Mutating an antibody Fv against a Chitinophaga protein

The target is a T9SS C-terminal target domain-containing protein from Chitinophaga, possibly a single domain of it: MYCWSLLFFIHINVTDMQQLPANKGRVRIQVPSLAFEQGTVQCTIYDAQQMPVRMIPLEAGHVRGVYTLQLASLPSGEYTVQVKGQQLAVKLEH

The starting antibody Fv, numbered sequentially along each chain, is: VH: QVQLQQSGAELMNPGASVKISCKSTGYTFNRYTMEWVKQRPGHGLEWMGEINTYSGKTNHNEKFKGKAIFTADASSNTAYMELSSLTSEDSAVYYCARYQDINGIIDKYWGQGTLVTVSA VL: DVLMTQTPLSLPVSLGDQASISCRSSQTLTNSNGNTPLEWYLQKPGQSPKLLIYKASNRASGVPDRVSGSGSGTDFTLKISRVEAEDLGVYYCFQSAYDPLTFGGGTKLEIK

Computed backbone of the complex, before any changes:
Amino acid sequence: MYCWSLLFFIHINVTDMQQLPANKGRVRIQVPSLAFEQGTVQCTIYDAQQMPVRMIPLEAGHVRGVYTLQLASLPSGEYTVQVKGQQLAVKLEH
Amino acid sequence: QVQLQQSGAELMNPGASVKISCKSTGYTFNRYTMEWVKQRPGHGLEWMGEINTYSGKTNHNEKFKGKAIFTADASSNTAYMELSSLTSEDSAVYYCARYQDINGIIDKYWGQGTLVTVSA
Amino acid sequence: DVLMTQTPLSLPVSLGDQASISCRSSQTLTNSNGNTPLEWYLQKPGQSPKLLIYKASNRASGVPDRVSGSGSGTDFTLKISRVEAEDLGVYYCFQSAYDPLTFGGGTKLEIK
Repeated sequence: MYCWSLLFFIHINVTDMQQLPANKGRVRIQVPSLAFEQGTVQCTIYDAQQMPVRMIPLEAGHVRGVYTLQLASLPSGEYTVQVKGQQLAVKLEH
Repeated sequence: QVQLQQSGAELMNPGASVKISCKSTGYTFNRYTMEWVKQRPGHGLEWMGEINTYSGKTNHNEKFKGKAIFTADASSNTAYMELSSLTSEDSAVYYCARYQDINGIIDKYWGQGTLVTVSA
Repeated sequence: DVLMTQTPLSLPVSLGDQASISCRSSQTLTNSNGNTPLEWYLQKPGQSPKLLIYKASNRASGVPDRVSGSGSGTDFTLKISRVEAEDLGVYYCFQSAYDPLTFGGGTKLEIK
């Protein structure tokens, strides 16, 4: 009657961080849950070797949870953005 | 079950200010974004801006910065928009719209609209 | 500002017809991960707008299966498979990828 697929499906769909379009040298992210939190949350940027290359404080409570990350100083390539245990693969181009 | 009730129609003199309210009822969670939208006859819908009702932070369409001020009172579940220095171009129906994004699912509910008429 | 261009401006139909409404943005709304913050609204005569579609293709709560959205990048389509009287009104597309958030100019769905 019941099946594992329903429970598994619900679990795998719980992510709220997404990328938005942005100009070159920038990465825009949306984290809707941060819109309704207080304080400052750490955003960590990892390179393709999973080494931390930036630590960016994000002030919670932004409308819609939108943040623009200024990453022009990093080389073009693939990166991982981490916020509150969520990760998002992004591509940075110049 | 969520309902947005806006304040009633306003007839205003040029140069005056008006404050429109938008009360959310039928919901127990007061963490949402309230958007404001202008509709003049024949001009469609125009996004004016928004307020995070939890943090109080706002985001304005630059066109309306200085014209419209957004505030919110979480204890009464009411958002407000104040329009200043009214001219005939401000004559329109103004809508509030409640926006939430919960795990990627978007809920959006609109008030019934408030007609503002600025006399010549 | 992102310009949202809808065609046609007016779409006369008979009840039971399929209807198709186009929305084109002046910039891509789709990121490299496929996210597309594009919404469709219906405003019936004398009423406030109502959300039909979010993220280009997801139906909002209570929206019937005969209403669907598709598209990515700069080209988006709303389709109604069998037009009913309650589908009549003005349809607007709306983007929330870039500030300021912008509506399309509207498409009036009306009876021939």

All structures and binding changes here are computed from modelled interfaces rather than measured.

1. Q: What does light-chain Asn31Tyr do in CDR-L1? A: The variant ranks about the same as the starting design, which remains the incumbent. Asn31 hydrogen-bonds to the backbone of target Gln19 and lies against Gln19, Leu20 and Pro21. Tyrosine keeps touching Gln19 but reaches to target Lys91, bonding to that backbone instead. The exchange appears to be an even one.

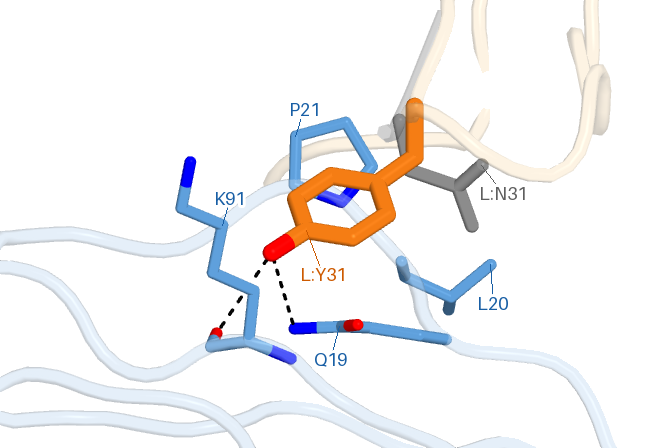
Light-chain Asn31Tyr near target Gln19, Leu20, Pro21 and Lys91, with the old side chain gray, the new one orange and target residues blue. Each close-up shows one of several predicted models, with close polar atoms joined by dashes; some don't hold up in repeat predictions, and the text doesn't count them.

2. Q: How does heavy-chain Thr58Ile + Tyr99Phe, in CDR-H2 and CDR-H3, fare? A: It ranks worse and is dropped. In the incumbent, Thr58 only grazes target Val63, while Tyr99 rests against target Arg64. Both mutations remove a hydroxyl, but the variant has no reliable predicted pose, so we cannot tell which loss matters.

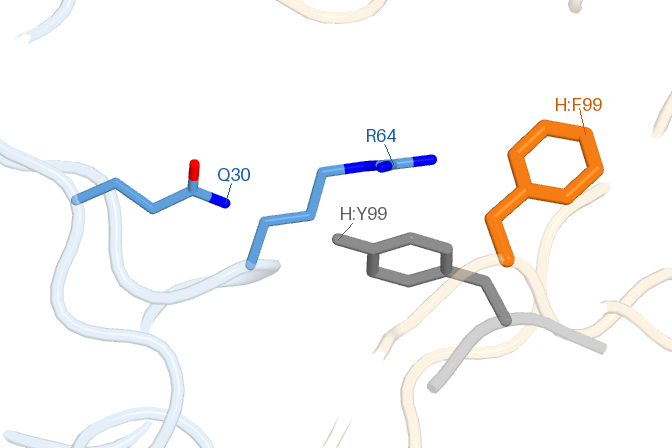
Heavy-chain Tyr99Phe, laid onto the incumbent's pose, near target Gln30 and Arg64.

3. Q: What follows from light-chain Tyr98Ala + Leu101Phe in CDR-L3? A: The modelled interface improves, and this becomes the incumbent. Position 98 gives up its contact with target Pro21 and only brushes target Arg28. Phe101 settles against target Arg64, which leucine scarcely reached. Nearby, light-chain Asn31 shifts from target Gln19 to Gln18, while heavy-chain Asp101 leaves target Pro32. An aromatic ring can suit arginine, and a smaller residue may let the loops resettle, but this pair cannot separate those effects.

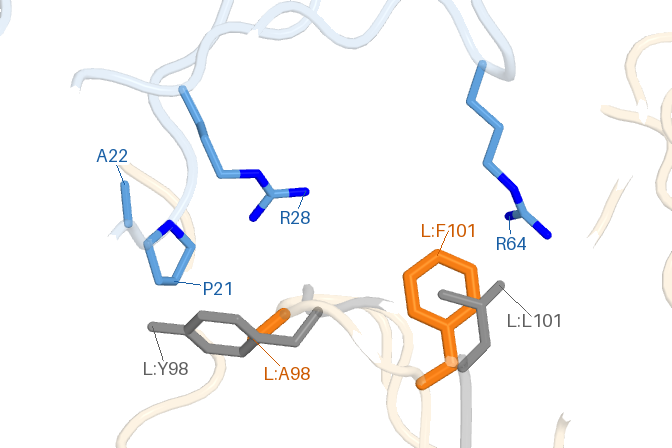
Light-chain Tyr98Ala + Leu101Phe with target Pro21, Ala22, Arg28 and Arg64.

4. Q: What happens with heavy-chain Arg31Leu in CDR-H1? A: It is predicted to impair binding severely and is discarded. Arg31 lies against target Phe36, and the leucine variant cannot be placed with confidence. Although leucine might seem a natural partner for phenylalanine, this site may need arginine's reach or its charged tip.

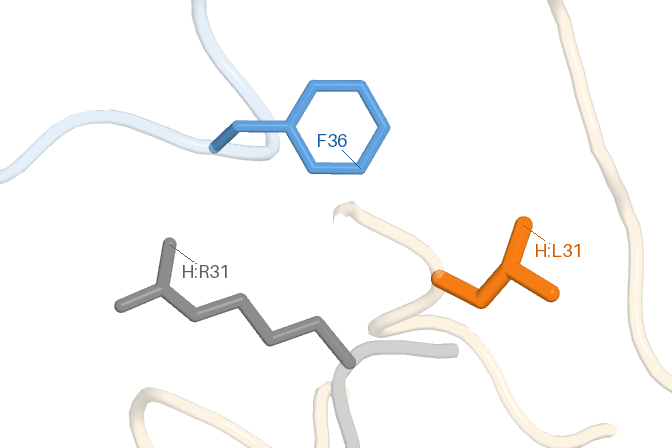
Heavy-chain Arg31Leu beside target Phe36.

5. Q: How does light-chain Asn31Tyr behave now that CDR-L3 has changed? A: It ranks better and joins the incumbent. Here Asn31 was hydrogen-bonded to target Gln18 and touching Leu20, whereas tyrosine lies against target Gln19 and Pro21. Light-chain Ser32 lets go of Gln19, and heavy-chain Lys57 gains contact with target Gly61. Perhaps the ring covers the proline surface that light-chain Tyr98 vacated, which would explain why the same mutation made little difference earlier.

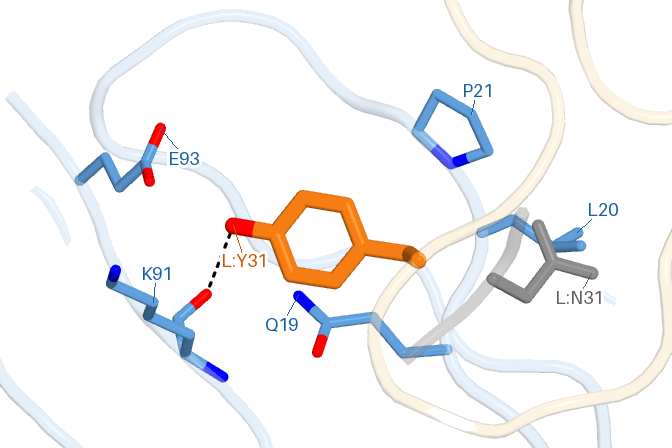
Light-chain Asn31Tyr, with the old binder laid onto the new pose, near target Gln19, Leu20, Pro21, Lys91 and Glu93.

6. Q: What is the effect of heavy-chain Glu35Tyr in CDR-H1? A: The modelled interface deteriorates sharply, so Glu35 stays. The glutamate forms a salt bridge with target Arg64, which tyrosine hardly contacts. Heavy-chain Lys108 no longer sits near that arginine's like charge, but any relief seems too small to make up for losing the acid.

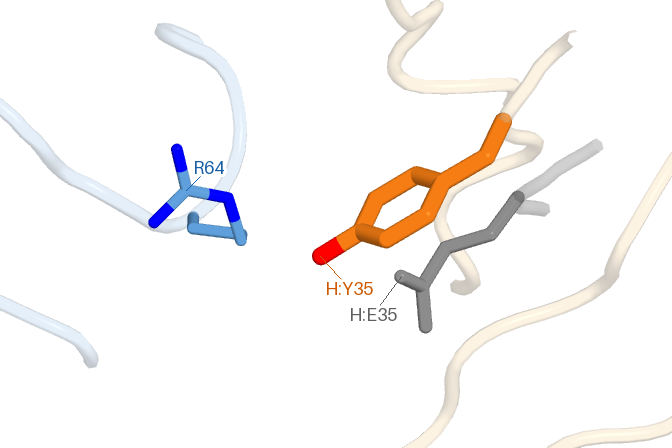
Heavy-chain Glu35Tyr beside target Arg64.

7. Q: What about heavy-chain Tyr99Ala + light-chain Phe101Trp, one in each CDR3? A: This is expected to be a much weaker binder and is set aside. Both original rings press against target Arg64, and the variant yields no trustworthy pose. Removing one ring could leave a gap, and enlarging the other could crowd the arginine, but neither explanation is tested alone.

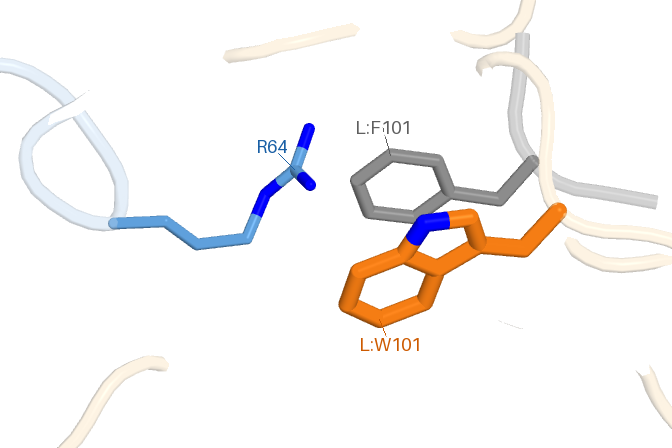
Light-chain Phe101Trp beside target Arg64.

8. Q: Where does heavy-chain Tyr99Asn + Ile105Tyr, both in CDR-H3, rank? A: It ranks far worse, and the incumbent stands. Asn99 loses the tyrosine's contact with target Arg64, and position 105 has no lasting target contact with either side chain. Heavy-chain Glu35 also loses its salt bridge to Arg64, and heavy-chain Glu50 its packing there. Tyr99 may help hold the arginine against these acids, although the second mutation clouds that inference.

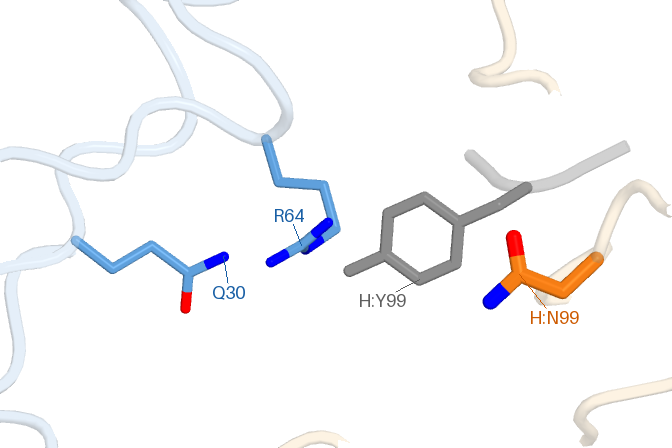
Heavy-chain Tyr99Asn near target Gln30 and Arg64.

9. Q: What does light-chain Ser32Asn do in CDR-L1? A: It is predicted to be harmful and is not kept. Ser32 has no stable target contact, whereas asparagine touches and hydrogen-bonds to target Gln19. However, light-chain Tyr31 moves from Gln19 to Gln18, and heavy-chain Tyr54 loses a hydrogen bond to target Gln38. The new bond may cost more in rearrangement than it returns.

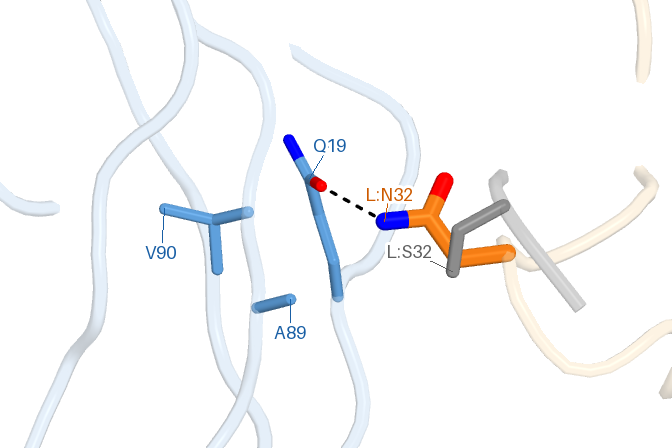
Light-chain Ser32Asn near target Gln19, Ala89 and Val90.

10. Q: How does heavy-chain Phe29Ser in CDR-H1 turn out? A: It is predicted to improve binding and is carried forward. Neither side chain makes a persistent contact with the target, but heavy-chain Arg31 gains a hydrogen bond to the backbone of target Phe36. Phenylalanine here usually points inward and supports the loop, so replacing it may let Arg31 reposition. The effect appears to be indirect.

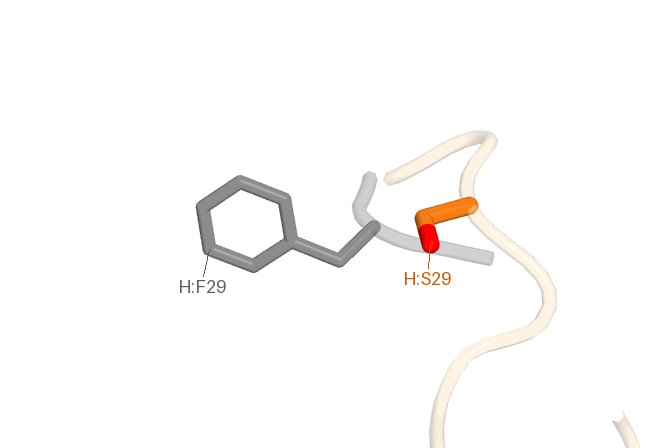
Heavy-chain Phe29Ser, with no target residue close enough to be drawn.

11. Q: What comes of light-chain Ala97Phe in CDR-L3? A: The variant ranks worse, so alanine is retained. Ala97 touches target Pro21 and uses its backbone to hydrogen-bond with target Arg28. Phenylalanine keeps the proline contact but loses the bond, and light-chain Tyr31 comes away from target Gln19 and Pro21. The two rings may be competing for one small surface.

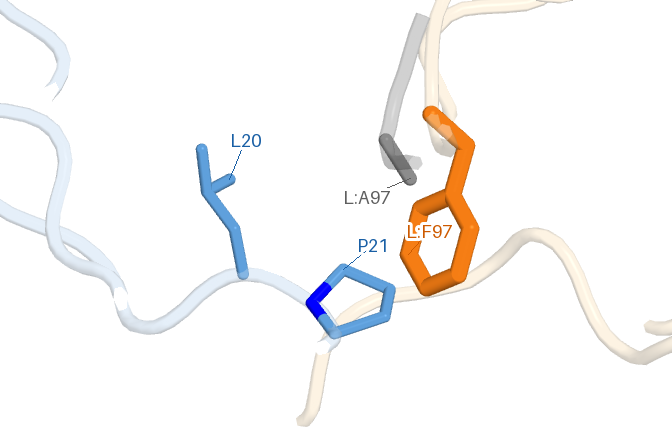
Light-chain Ala97Phe near target Leu20 and Pro21.

12. Q: And heavy-chain Asn59Asp + light-chain Ser32Gly, in CDR-H2 and CDR-L1? A: The modelled interface deteriorates, and neither is adopted. Asn59 sits against target Val63, but aspartate makes only glancing contact. Gly32, like serine, has no consistent target contact. Elsewhere, light-chain Asp99 loses its salt bridge to target Arg28. A charge beside valine or a looser light-chain loop could each be responsible.

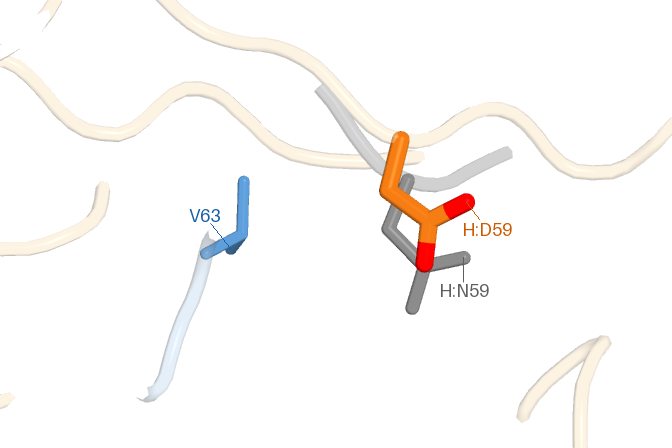
Heavy-chain Asn59Asp beside target Val63.

13. Q: What does heavy-chain Tyr54Asn change in CDR-H2? A: It gives what is expected to be a weaker binder, so Tyr54 remains. Tyrosine stretches across target Phe36, Glu37 and Gln38 and hydrogen-bonds to Gln38. Asparagine keeps only the Phe36 contact. It can still form hydrogen bonds, but apparently lacks the length and breadth to cover this loop.

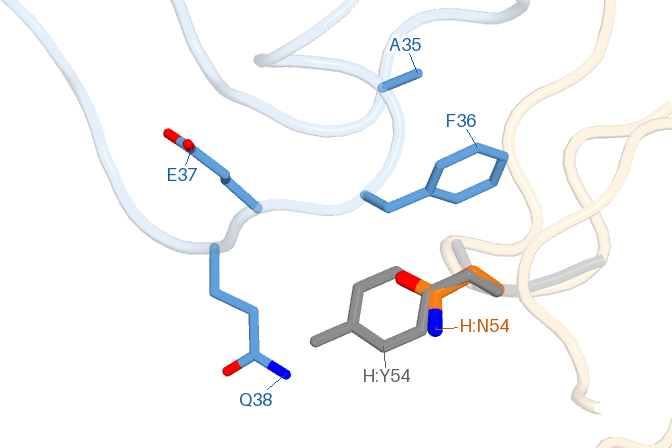
Heavy-chain Tyr54Asn with target Ala35, Phe36, Glu37 and Gln38.

14. Q: How is heavy-chain Thr33Asp in CDR-H1 received? A: It is predicted to impair binding, and the incumbent is unchanged. Thr33 skims target Val63 and Arg64. Aspartate skims these and Phe36 without forming a salt bridge. Heavy-chain Tyr54 also loses its hydrogen bond to target Gln38, and heavy-chain Lys57 its bond to the backbone of target Ala60. An unpaired charge beside nonpolar residues is probably costly, even with an arginine nearby.

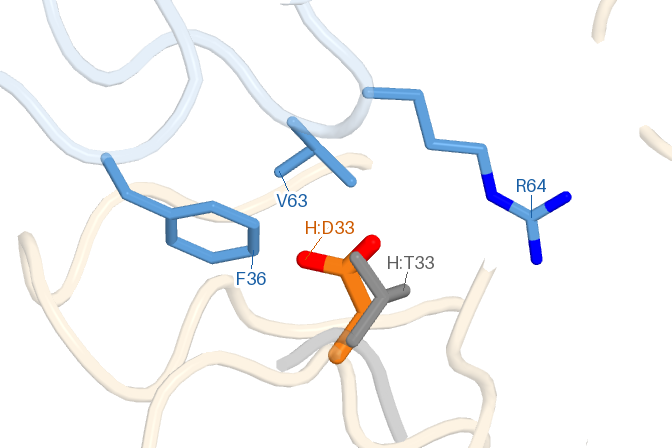
Heavy-chain Thr33Asp near target Phe36, Val63 and Arg64.

15. Q: What happens with heavy-chain Tyr54His + light-chain Asp99Trp, in CDR-H2 and CDR-L3? A: The pair ranks far worse and is dropped. His54 touches target Phe36 and bonds to its backbone but, like asparagine earlier, misses Glu37 and Gln38. Trp99 trades the salt bridge with target Arg28 for a faint contact, and light-chain Ala97 leaves target Pro21. Both patches are disturbed, so the damage cannot be apportioned.

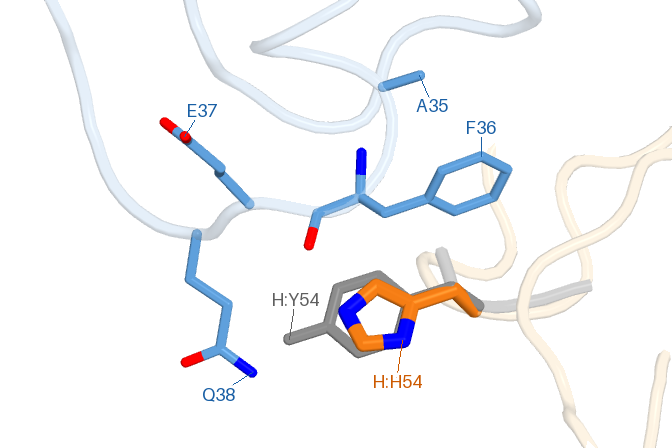
Heavy-chain Tyr54His with target Ala35, Phe36, Glu37 and Gln38.

16. Q: What results from heavy-chain Tyr32Gly + Asn52Gln, in CDR-H1 and CDR-H2? A: The pair is predicted to be very harmful and is not taken up. Tyr32 only brushes target Phe36, but Asn52 hydrogen-bonds to the backbones of target Ala35 and Gly61 while nestling against Phe36 and Val63. No dependable pose emerges for the variant. Glutamine may be too long to bridge those loops, or glycine may unsettle CDR-H1.

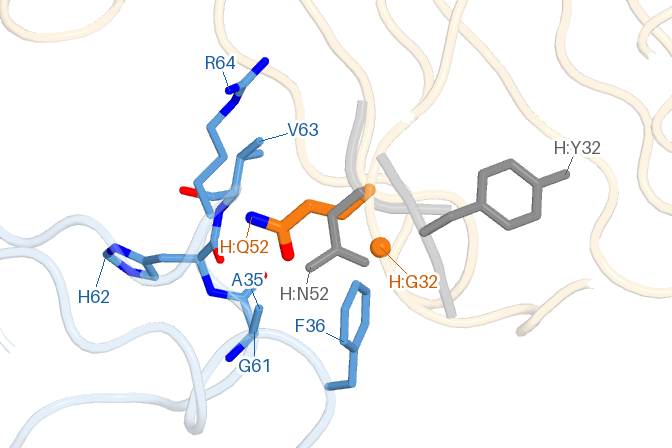
Heavy-chain Tyr32Gly + Asn52Gln, laid onto the incumbent's pose, near target Ala35, Phe36, Gly61, His62, Val63 and Arg64.

17. Q: What if light-chain Phe101Leu restores the starting residue in CDR-L3? A: It is predicted to be harmless, ranking about level with the incumbent, which keeps Phe101. Leucine again makes only marginal contact with target Arg64, so the ring's closer fit seems to add little. This suggests that light-chain Tyr98Ala drove the gain in variant 3, although the background has since changed.

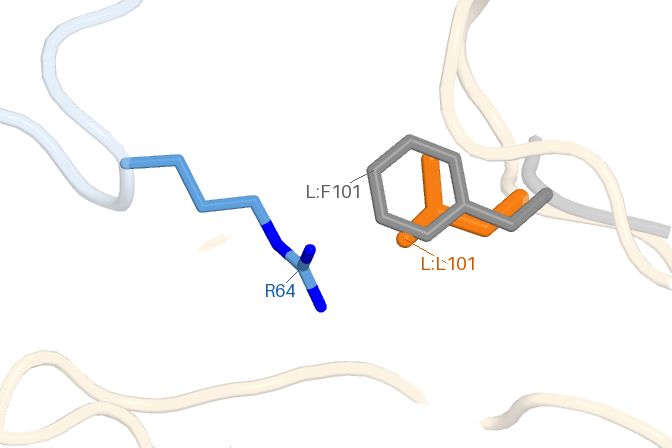
Light-chain Phe101Leu beside target Arg64.

18. Q: How does heavy-chain Glu35Tyr + light-chain Asp99Trp, in CDR-H1 and CDR-L3, fare? A: It is expected to be a far weaker binder and is discarded. The mutations remove the acids that form salt bridges with target Arg64 and Arg28, respectively, and the model finds no convincing pose. Glu35Tyr was already very damaging alone, so this says little about Asp99 itself.

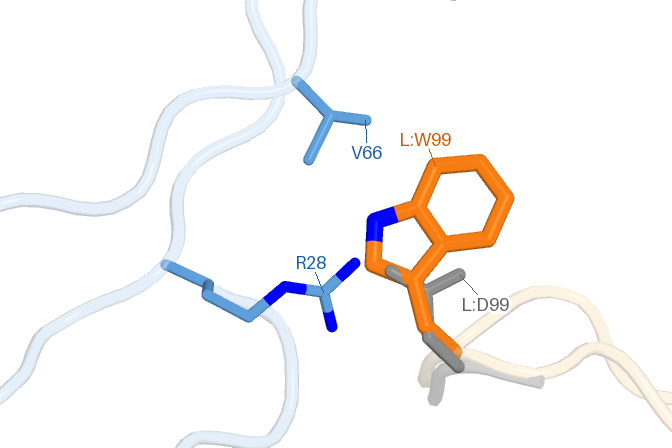
Light-chain Asp99Trp, laid onto the incumbent's pose, near target Arg28 and Val66.

The best design overall is variant 10, carrying heavy-chain Phe29Ser and light-chain Asn31Tyr + Tyr98Ala + Leu101Phe. It ranks far better than the start and has a confidently predicted interface. Its sequence is: VH: QVQLQQSGAELMNPGASVKISCKSTGYTSNRYTMEWVKQRPGHGLEWMGEINTYSGKTNHNEKFKGKAIFTADASSNTAYMELSSLTSEDSAVYYCARYQDINGIIDKYWGQGTLVTVSA VL: DVLMTQTPLSLPVSLGDQASISCRSSQTLTYSNGNTPLEWYLQKPGQSPKLLIYKASNRASGVPDRVSGSGSGTDFTLKISRVEAEDLGVYYCFQSAADPFTFGGGTKLEIK

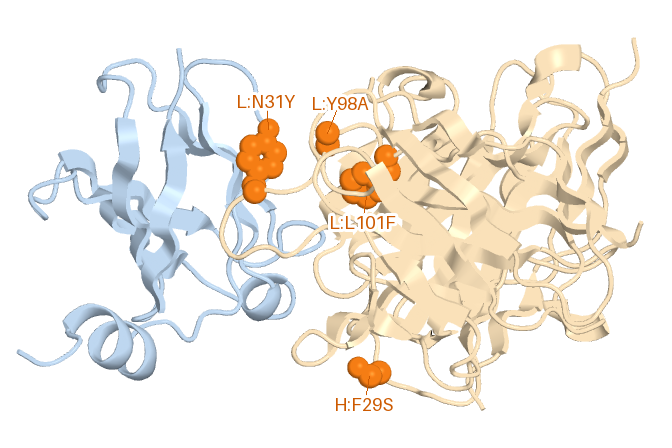
The whole final complex, with the target pale blue, the binder pale orange and the side chains that differ from the start shown as orange spheres.

What does this target want from a binder? At target Arg64, the predictions favor acidic partners and an aromatic neighbor: heavy-chain Glu35, Glu50 and Tyr99. The evidence is clearest for Glu35, since Glu50 was never mutated and Tyr99 only in pairs. Light-chain position 101 accepts leucine or phenylalanine.

Along target Ala35 to Gln38, they favor long side chains that combine packing with hydrogen bonding, namely heavy-chain Arg31 and Tyr54, with serine at nearby position 29. Heavy-chain Asn52 links this loop to target Gly61 and Val63, where heavy-chain Ser55, Lys57 and Asn59 add contacts and Lys57 pairs with target Glu59. These last four binder residues were not tested singly.

At target Gln19 to Pro21, the predictions favor light-chain Tyr31 together with small residues at light-chain 97 and 98, while light-chain Asp99 meets the charge of target Arg28. They disfavor replacing the salt-bridging acids with rings, shortening heavy-chain Arg31 or Tyr54, placing an acid at heavy-chain 33, and enlarging light-chain Ser32 or Ala97, even when that adds a contact.